# Shaping a nanobody against the molybdopterin synthase sulfur carrier subunit

The most distinctive residue of this site is the glycine that ends the target chain. The target is the molybdopterin synthase sulfur carrier subunit from Pseudomonadota, which carries sulfur on that glycine for molybdenum cofactor synthesis. Every complex described here is a computed model, and every outcome is a prediction drawn from it rather than a measurement.

Target sequence: MHLKIFFFAELRERMNREFIESEFQGVKNVRELQEKLEEKFEVLRGCFAESKLIKIAINHEYRSLDAELRDGDEVAFFPPVTGG

Starting nanobody: QVQLVESGGGLVQAGDSLRLSCAASGRTSRLYVMGWFRQALGKEREFVAVIIWFVGETYYTDSVKGRFTISRDNAKNTVYLQMNSLKPEDTAVYYCARGELYSNGNIRSVGRYKYWGQGTQVTVSS

Predicted complex (target, then binder):
């Protein structure tokens, strides 16, 4: 499946880019996507740990780790936002 | 380069409504925070409302909650501030601002915002 994946704040700095577009095989949900990303990009290791409270959005809506992924989805990972 | 152009300010009476618009142009990421600040005569610029563009999450200063609504138009790259039930205390120059979303930052802080509009005057008479 083809995904466009956006990284914010610390994640963007670690990746040294705002997004990637790539093909992912056998990825059913966001949890599996995060695992593949950590395998592919060493700089992301540990960044998706539950204690980091990373927020997830798919196609401009907040979603959970169990959310299904579809071909062409835009996925975004945020740090917790303060000042609200 | 990013340019912000505000419109919609004016002179109104207490209780009236106004809608401010802020059009962004130039190379802009969809991964940003935009909002409104205001500066009354003799005072420092203060936070009014902001929106996290990607997900549409909004934040307001307490004095405008329930009266002001920030919204966005993704197609026009434009942010709006609907100001209802205006009070003389709302009189100020209103500035549109755009910042990047960075960790450990307070999105209410003036120092977080790199790009600013020229400002539009809102005057509310009693």
């Amino acid at each position: 499946m083809h995904l466009k994946i956006f990284f914010f704040a610390e994640l963007r700095e670690r990746m040294n880019r705002e997004f990637i577009e790539s093909e992912f095989q056998g990825v059913k949900n966001v949890r599996e996507l995060q695992e593949k990303l950590e395998e592919k990009f060493e700089v992301l290791r540990g960044c998706f740990a539950e204690s980091k409270l990373i927020k997830i959005a798919i196609n401009h809506e907040y979603r959970s780790l169990d959310a299904e992924l579809r071909d062409g989805d835009e996925v975004a990972f945020f740090p917790p936002v303060t000042g609200g | 380069q990013v340019q912000l152009v505000e419109s919609g300010g004016g002179l109104v009476q207490a209780g009236d409504s106004l809608r401010l618009s802020c059009a962004a142009s130039g190379r802009t990421s969809r991964l940003y925070v935009m909002g409104w600040f205001r500066q009354a005569l003799g005072k420092e610029r203060e936070f009014v409302a902001v929106i996290i563009w990607f997900v549409g999450e909004t934040y307001y200063t307490d004095s405008v909650k329930g009266r002001f609504t920030i919204s966005r138009d993704n197609a026009k790259n434009t942010v709006y501030l609907q100001m209802n039930s205006l009070k003389p205390e709302d009189t100020a120059v209103y500035y549109c601002a755009r910042g990047e979303l960075y960790s450990n930052g307070n999105i209410r802080s003036v120092g977080r915002y790199k790009y600013w509009g020229q400002g539009t005057q809102v005057t509310v008479s009693s």

Numbering is sequential along each chain, not by an antibody scheme. Of the binder's three loops, CDR1 starts against target F6 and F8, CDR2 covers the aromatic face around target F78, and CDR3 reaches the target's tail, V81 to G84. Each candidate applies its swaps to the working design, the best one so far.

## CDR2 and the aromatic face

Binder S29 grazes target E18, while F54 rests among target F6, F8, A57, H60, A76 and F78. What does S29→N + F54→S do?

Prediction: Affinity falls, and no reliable complex emerges. Serine probably leaves the ring's space unfilled, though the swaps are not separated.

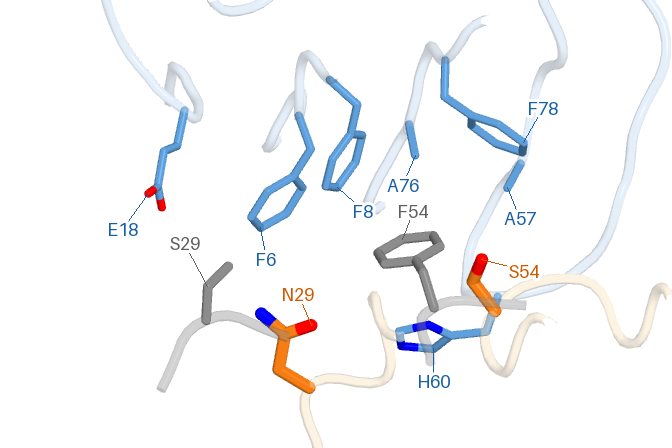
F54→S and S29→N near target F6, F8, E18 and F78, with old side chains gray, new ones orange and target residues blue. Only one of the repeated predictions is pictured each time, with dashes for its possible hydrogen bonds; the description keeps to bonds found in a majority of the models.

Take the same two positions and add binder N106, which skims target T82 and G83. How does S29→F + F54→Y + N106→D fare?

Prediction: Affinity rises, and this becomes the working design. Y54 keeps the old ring's contacts, apart from target F6, and adds a hydrogen bond to target E74. F29 finds no steady partner and D106 only brushes the tail. A hydroxyl meeting a carboxylate is a plausible source of the gain, but all three swaps share the result.

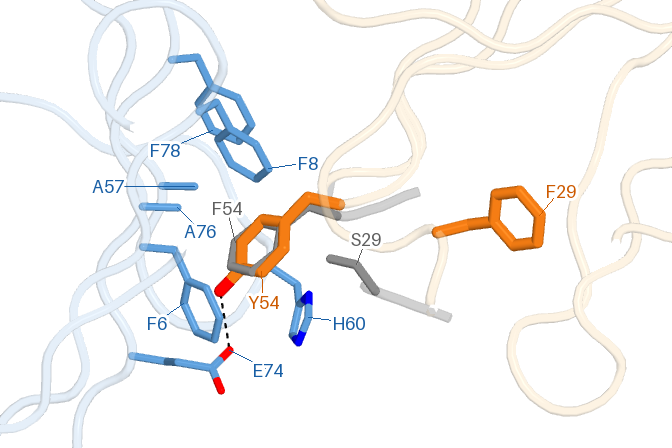
F54→Y and S29→F with target F8, H60, E74 and F78.

Binder Y54 now bonds to target E74, and R108 lightly meets target G83. What follows from Y54→H + R108→K?

Prediction: Affinity falls steeply, and the binder cannot be placed with confidence. The smaller, more polar histidine may be unable to match tyrosine's packing and reach.

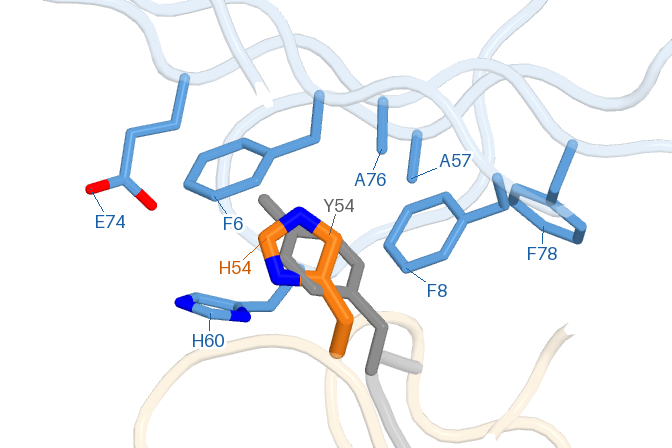
Y54→H among target F8, H60, E74 and F78.

## The flanks of the aromatic face

Binder L101 lies against target F78, P79 and V81, and Y102 against target A9. What comes of L101→M + Y102→N?

Prediction: Affinity holds about level, so the working design stays. M101 meets target F8 and F78, while N102 only grazes A9. Binder D106 and R108 gain tail contacts, but E100 loses its salt bridge to target R12. These changes may cancel.

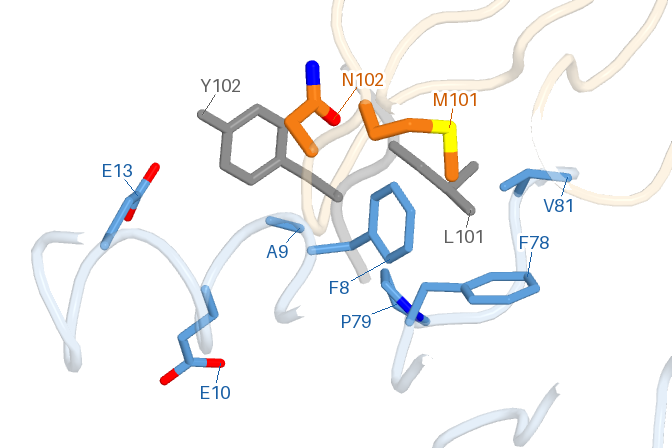
L101→M and Y102→N beside target F8, A9, F78 and P79.

Binder R30 leans on target F6 and pairs with E74, near the like charge of target K4. Binder L31 touches target F6, F8 and E18, and V55 touches target Y62 and F78. What about R30→Y + L31→K + V55→Y?

Prediction: There is a large fall in affinity, with no dependable binding arrangement. A charge among phenylalanines, extra bulk at position 55 and a missing salt bridge could each contribute.

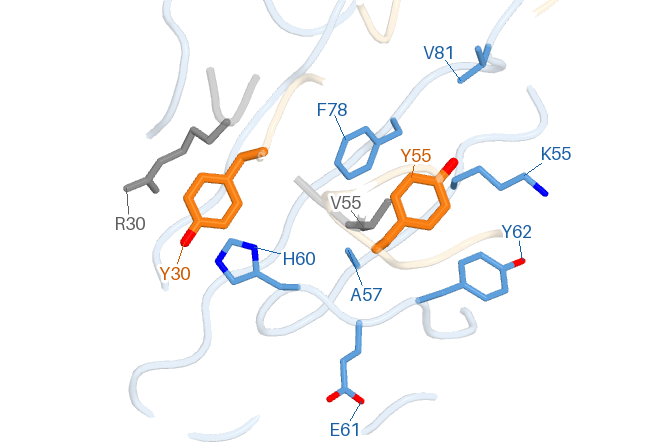
V55→Y and R30→Y with target K55, H60, Y62 and F78.

Binder R30, L101 and Y102 have the partners just described, and Y59 rests on target V81. Where does R30→Y + Y59→D + L101→R + Y102→Q lead?

Prediction: Affinity falls. Y30 and D59 make no lasting contact, R101 and Q102 merely skim the target helix from A9 to E13, and binder I52 leaves target V81. Putting charges at nonpolar contacts is probably part of the cost.

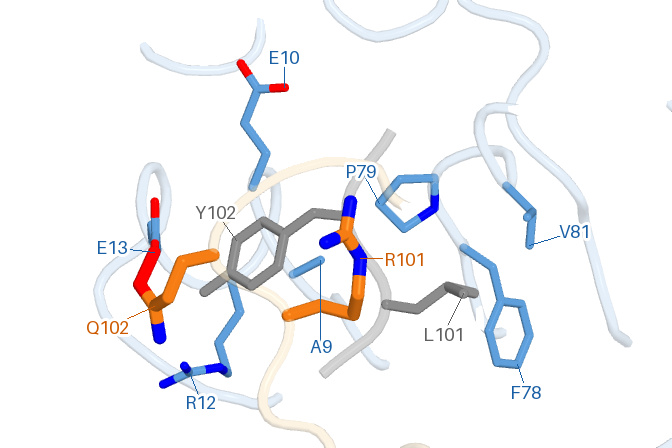
L101→R and Y102→Q near target A9, R12, E13 and F78.

## CDR3 between helix and tail

Binder S103 hydrogen-bonds to target E10, G105 brushes target T82, and Y32 and R112 have no steady partners. What does Y32→F + S103→A + G105→M + R112→I bring?

Prediction: Affinity rises sharply, and all four swaps are carried forward. A103 keeps a backbone bond to target E10, and M105 bonds backbone to backbone with target T82. Binder L31 gains target F7 and A76, I52 trades target V81 for F78, and Y59 also leaves V81. Since F32 and I112 still lack steady contacts, better seating of the loops is a reasonable inference.

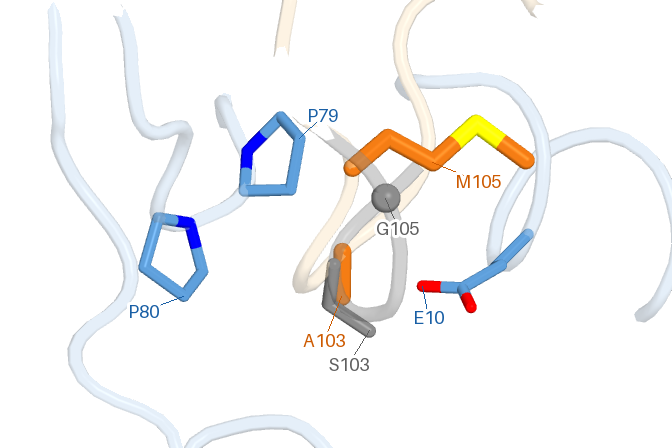
S103→A and G105→M beside target E10, P79 and P80.

Binder Y102 now covers target A9, E10 and E13, hydrogen-bonding to the last, and N104 shares a backbone bond with target P80. What happens with Y102→G + N104→L?

Prediction: Affinity falls a long way. Both new residues make only glancing contact, and binder L31 loses target F6, F7 and A76, despite gains elsewhere. Glycine may both uncover the helix and loosen the loop.

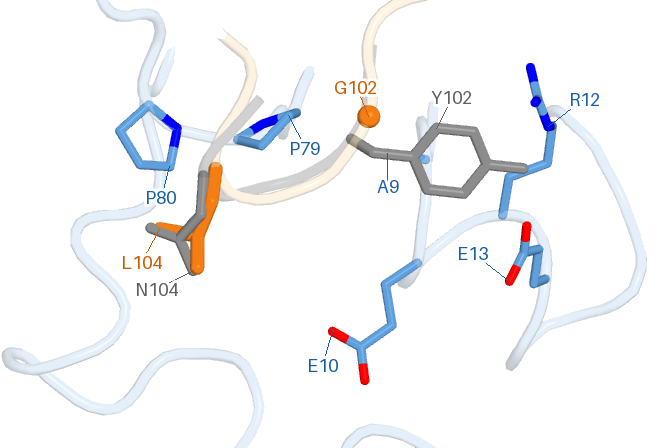
Y102→G and N104→L near target A9, E10, E13 and P80.

## The hydrophobic core and its rim

Binder F29 now lies on target R12 and E18. Binder I52, V55 and L101 all meet target F78, and L101 also shares a backbone bond with target A9. How does F29→L + I52→A + V55→F + L101→M turn out?

Prediction: Affinity falls heavily, leaving no trustworthy pose. M101 appeared in an earlier neutral candidate, so suspicion leans toward the other swaps, two of which reshape the packing around target F78.

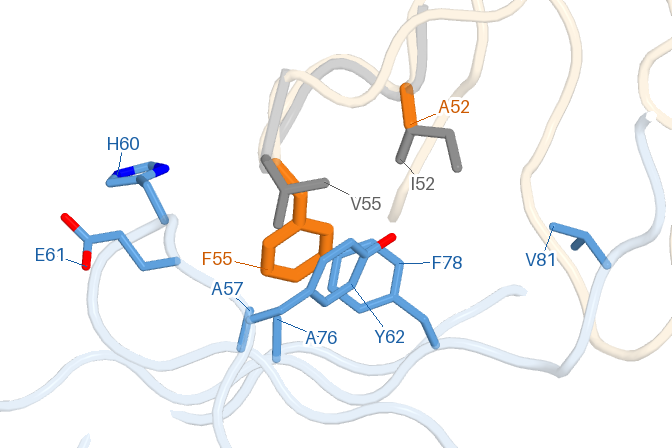
V55→F and I52→A, laid onto the earlier design's pose, with target Y62, F78 and V81.

Alongside F29, binder L31 nestles among target F6, F7, F8, A76 and F78. Binder A103 bonds to target E10, and R108 meets target G83. What is the effect of F29→V + L31→T + A103→G + R108→T?

Prediction: The result is a fall in affinity. V29 and T108 keep their partners, but T31 scarcely reaches target F8 and G103 disengages. Binder I52 and L101 also lose target F78. Threonine seems too short and polar for leucine's place.

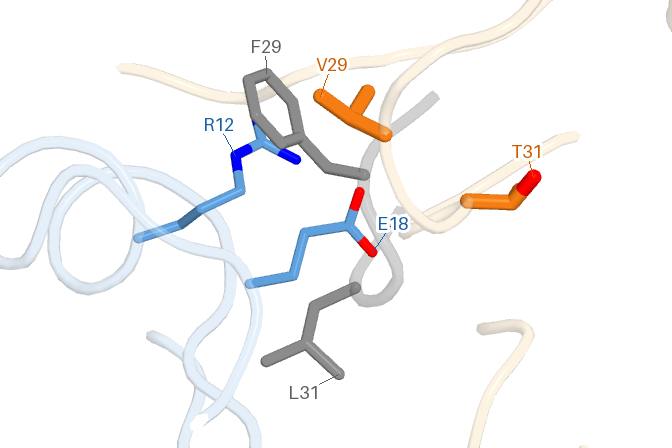
L31→T and F29→V with target R12 and E18, the old binder laid onto the new pose.

Binder I52 touches target F78, and Y102 hydrogen-bonds to target E13. What would you expect from I52→F + Y102→F?

Prediction: Affinity falls sharply. F52 meets target V81 instead, F102 keeps only faint contacts, and CDR1 loses some packing. Added bulk or the missing hydroxyl may shift the binder, although an earlier working design tolerated N102, before the bond to target E13 appeared.

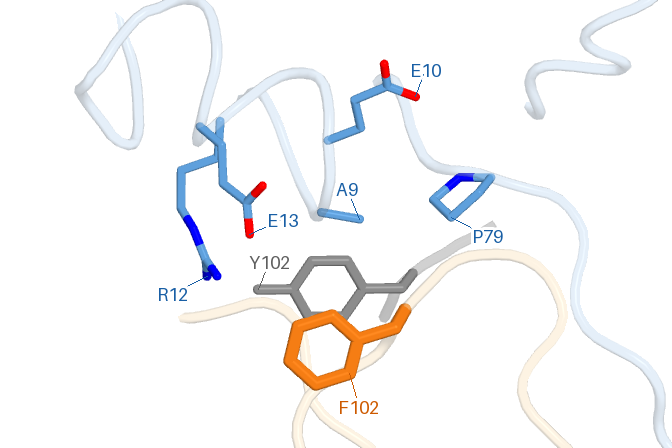
Y102→F beside target A9, E10, E13 and P79.

Binder F29 spans target R12 and E18, while Y59 now sits against target G83. What does F29→N + Y59→F yield?

Prediction: Affinity falls by a wide margin. F59 retains the tail contact, but N29 just grazes target R12, and binder L31 loses target F6, F7 and A76. The ring at position 29 may help seat CDR1.

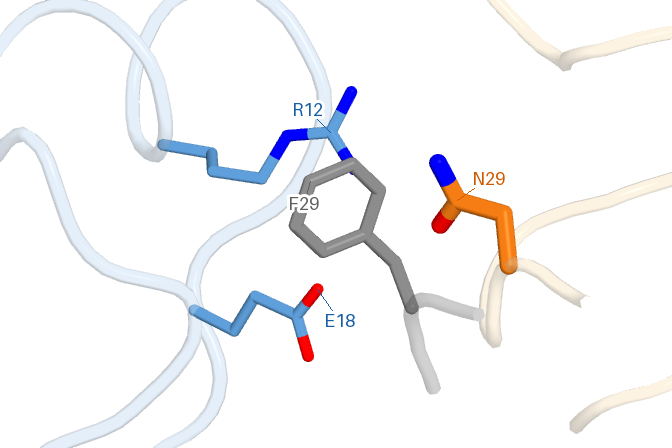
F29→N beside target R12 and E18.

Binder Y54 lies on target A57, H60, A76 and F78 and bonds to E74, while Y59 and, faintly, D106 meet the tail. What of Y54→L + Y59→T + D106→S?

Prediction: A steep fall in affinity comes with no convincing complex. Leucine is hydrophobic but offers neither a flat ring nor a hydroxyl, which may explain part of the loss.

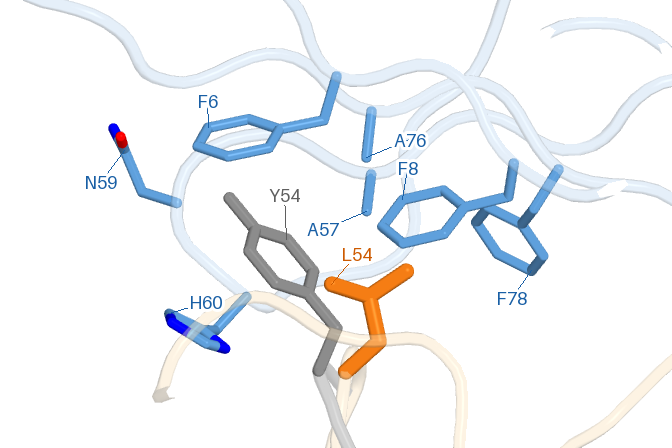
Y54→L among target A57, H60, A76 and F78.

## CDR1 and the charged edge

Binder R30 still touches target F6, close to both K4 and E74, and Y59 meets target G83. How does the interface respond to R30→E + Y59→F?

Prediction: Affinity falls greatly. E30 only brushes target F8, and binder F29 and L31 lose contacts. Glutamate probably turns attraction to target E74 into repulsion. F59 keeps its contact, but it has now appeared in two large losses and cannot be cleared.

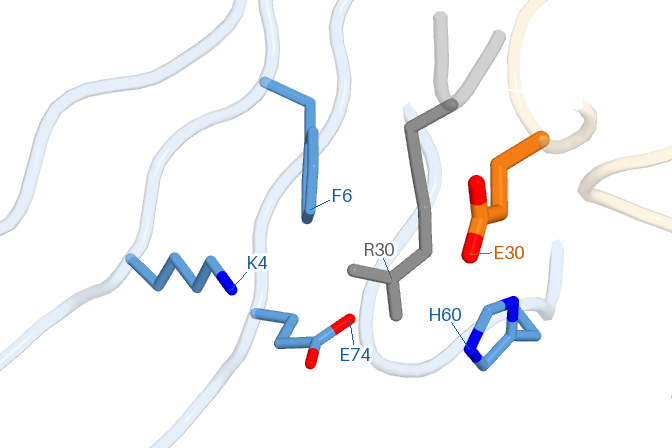
R30→E near target K4, F6, H60 and E74.

Binder R30 has those same neighbors, and V33 has no steady target contact. What results from R30→T + V33→I?

Prediction: Affinity rises, and both swaps join the working design. T30 stays on target F6 and hydrogen-bonds to target E18 through side chain and backbone, while I33 has no steady partner. Binder Y59 gains target V81 and G84, though L101 and Y102 lose their bonds to the helix. A small neutral residue plausibly relieves repulsion from target K4, but I33 may also help indirectly.

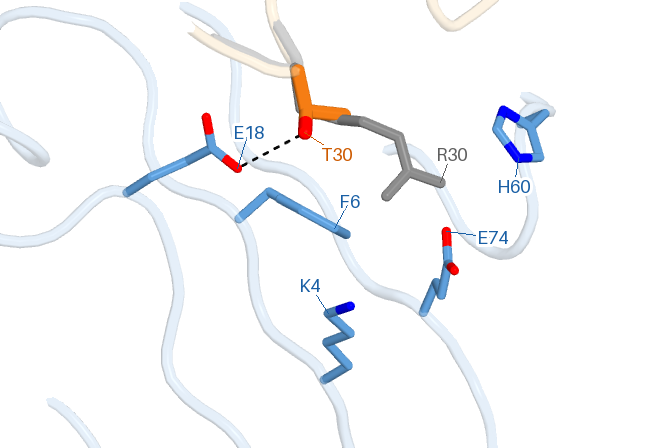
R30→T near target K4, F6, E18 and E74.

Binder L31 fills its aromatic niche, E100 touches target A9 and pairs with R12, and L101 rests on target P79. What does L31→V + E100→K + L101→G do?

Prediction: Affinity falls far. V31 hardly reaches target F8, K100 disengages, and binder E57 loses its salt bridge to target K55. New packing by binder F32 and a backbone bond from G101 to target E10 do not compensate. A shorter side chain at 31 and a positive charge near target R12 are likely costs.

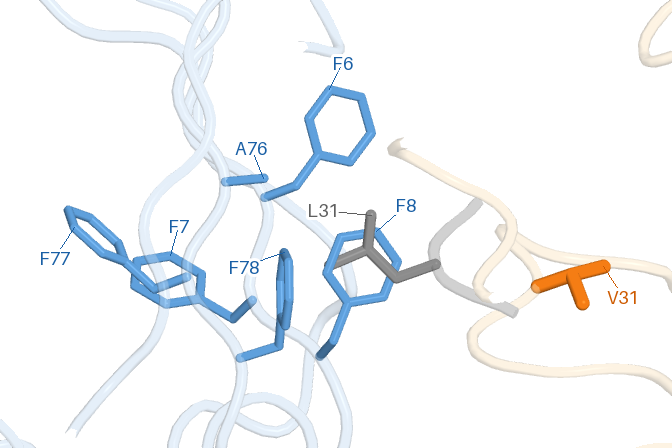
L31→V among target F6, F7, F8, A76 and F78.

Binder F29 lies on target R12 and E18, L31 and Y54 cover the aromatic face, and I107 holds target V81 to G83. What becomes of F29→I + L31→S + Y54→H + I107→L?

Prediction: Affinity falls steeply, and the model offers no secure placement. Shrinking both central side chains and making them more polar probably removes much of the packing, though no swap is isolated.

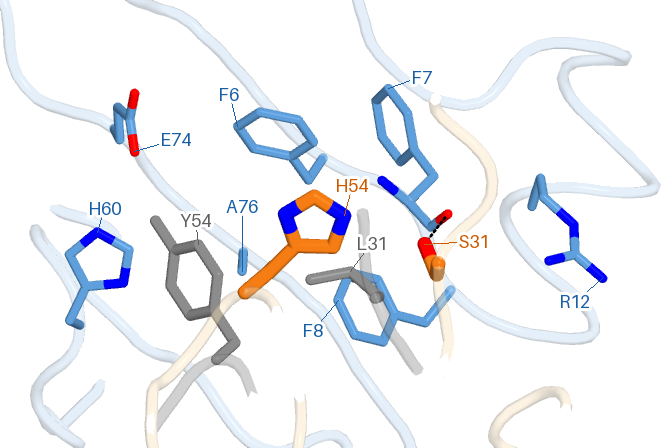
Y54→H and L31→S with target F6, F8, H60 and E74.

## The whole interface

The best design overall carries S29→F + R30→T + Y32→F + V33→I + F54→Y + S103→A + G105→M + N106→D + R112→I. Its predicted affinity is far above that of the start, and its interface is modelled with confidence.

Final nanobody: QVQLVESGGGLVQAGDSLRLSCAASGRTFTLFIMGWFRQALGKEREFVAVIIWYVGETYYTDSVKGRFTISRDNAKNTVYLQMNSLKPEDTAVYYCARGELYANMDIRSVGIYKYWGQGTQVTVSS

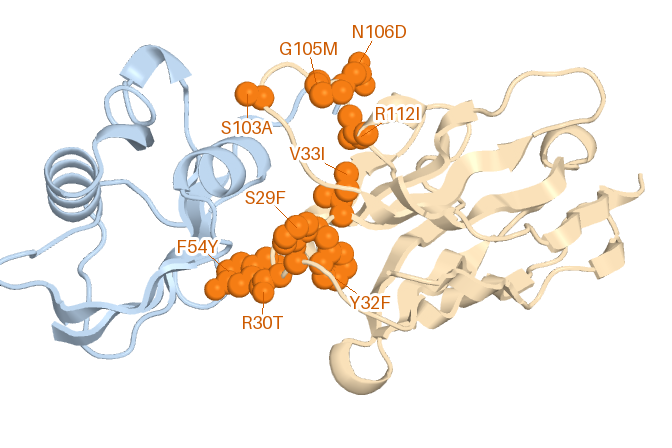
The whole final complex, with the target pale blue, the binder pale orange and side chains that differ from the start as orange spheres.

Because swaps always come in groups, the preferences at single positions are inferences. Above all, the predictions favor covering the target's aromatic face with leucine at binder position 31 and tyrosine at 54, whose hydroxyl can reach target E74. Binder I52 and V55 add compact nonpolar packing against target F78.

At the rim, they favor phenylalanine at binder position 29 and a small neutral hydrogen bonder at 30, both beside target E18. The acidic binder residues E57 and E100 pair with target K55 and R12. Binder Y102 and A103 line the helix, L101 meets target P79, and Y59 and I107 hold the tail through packing and a backbone bond.

The predictions disfavor candidates with short or charged residues at 31, with serine, histidine or leucine at 54, with bulky rings at 52 or 55, or with an acid at 30 or a base at 100.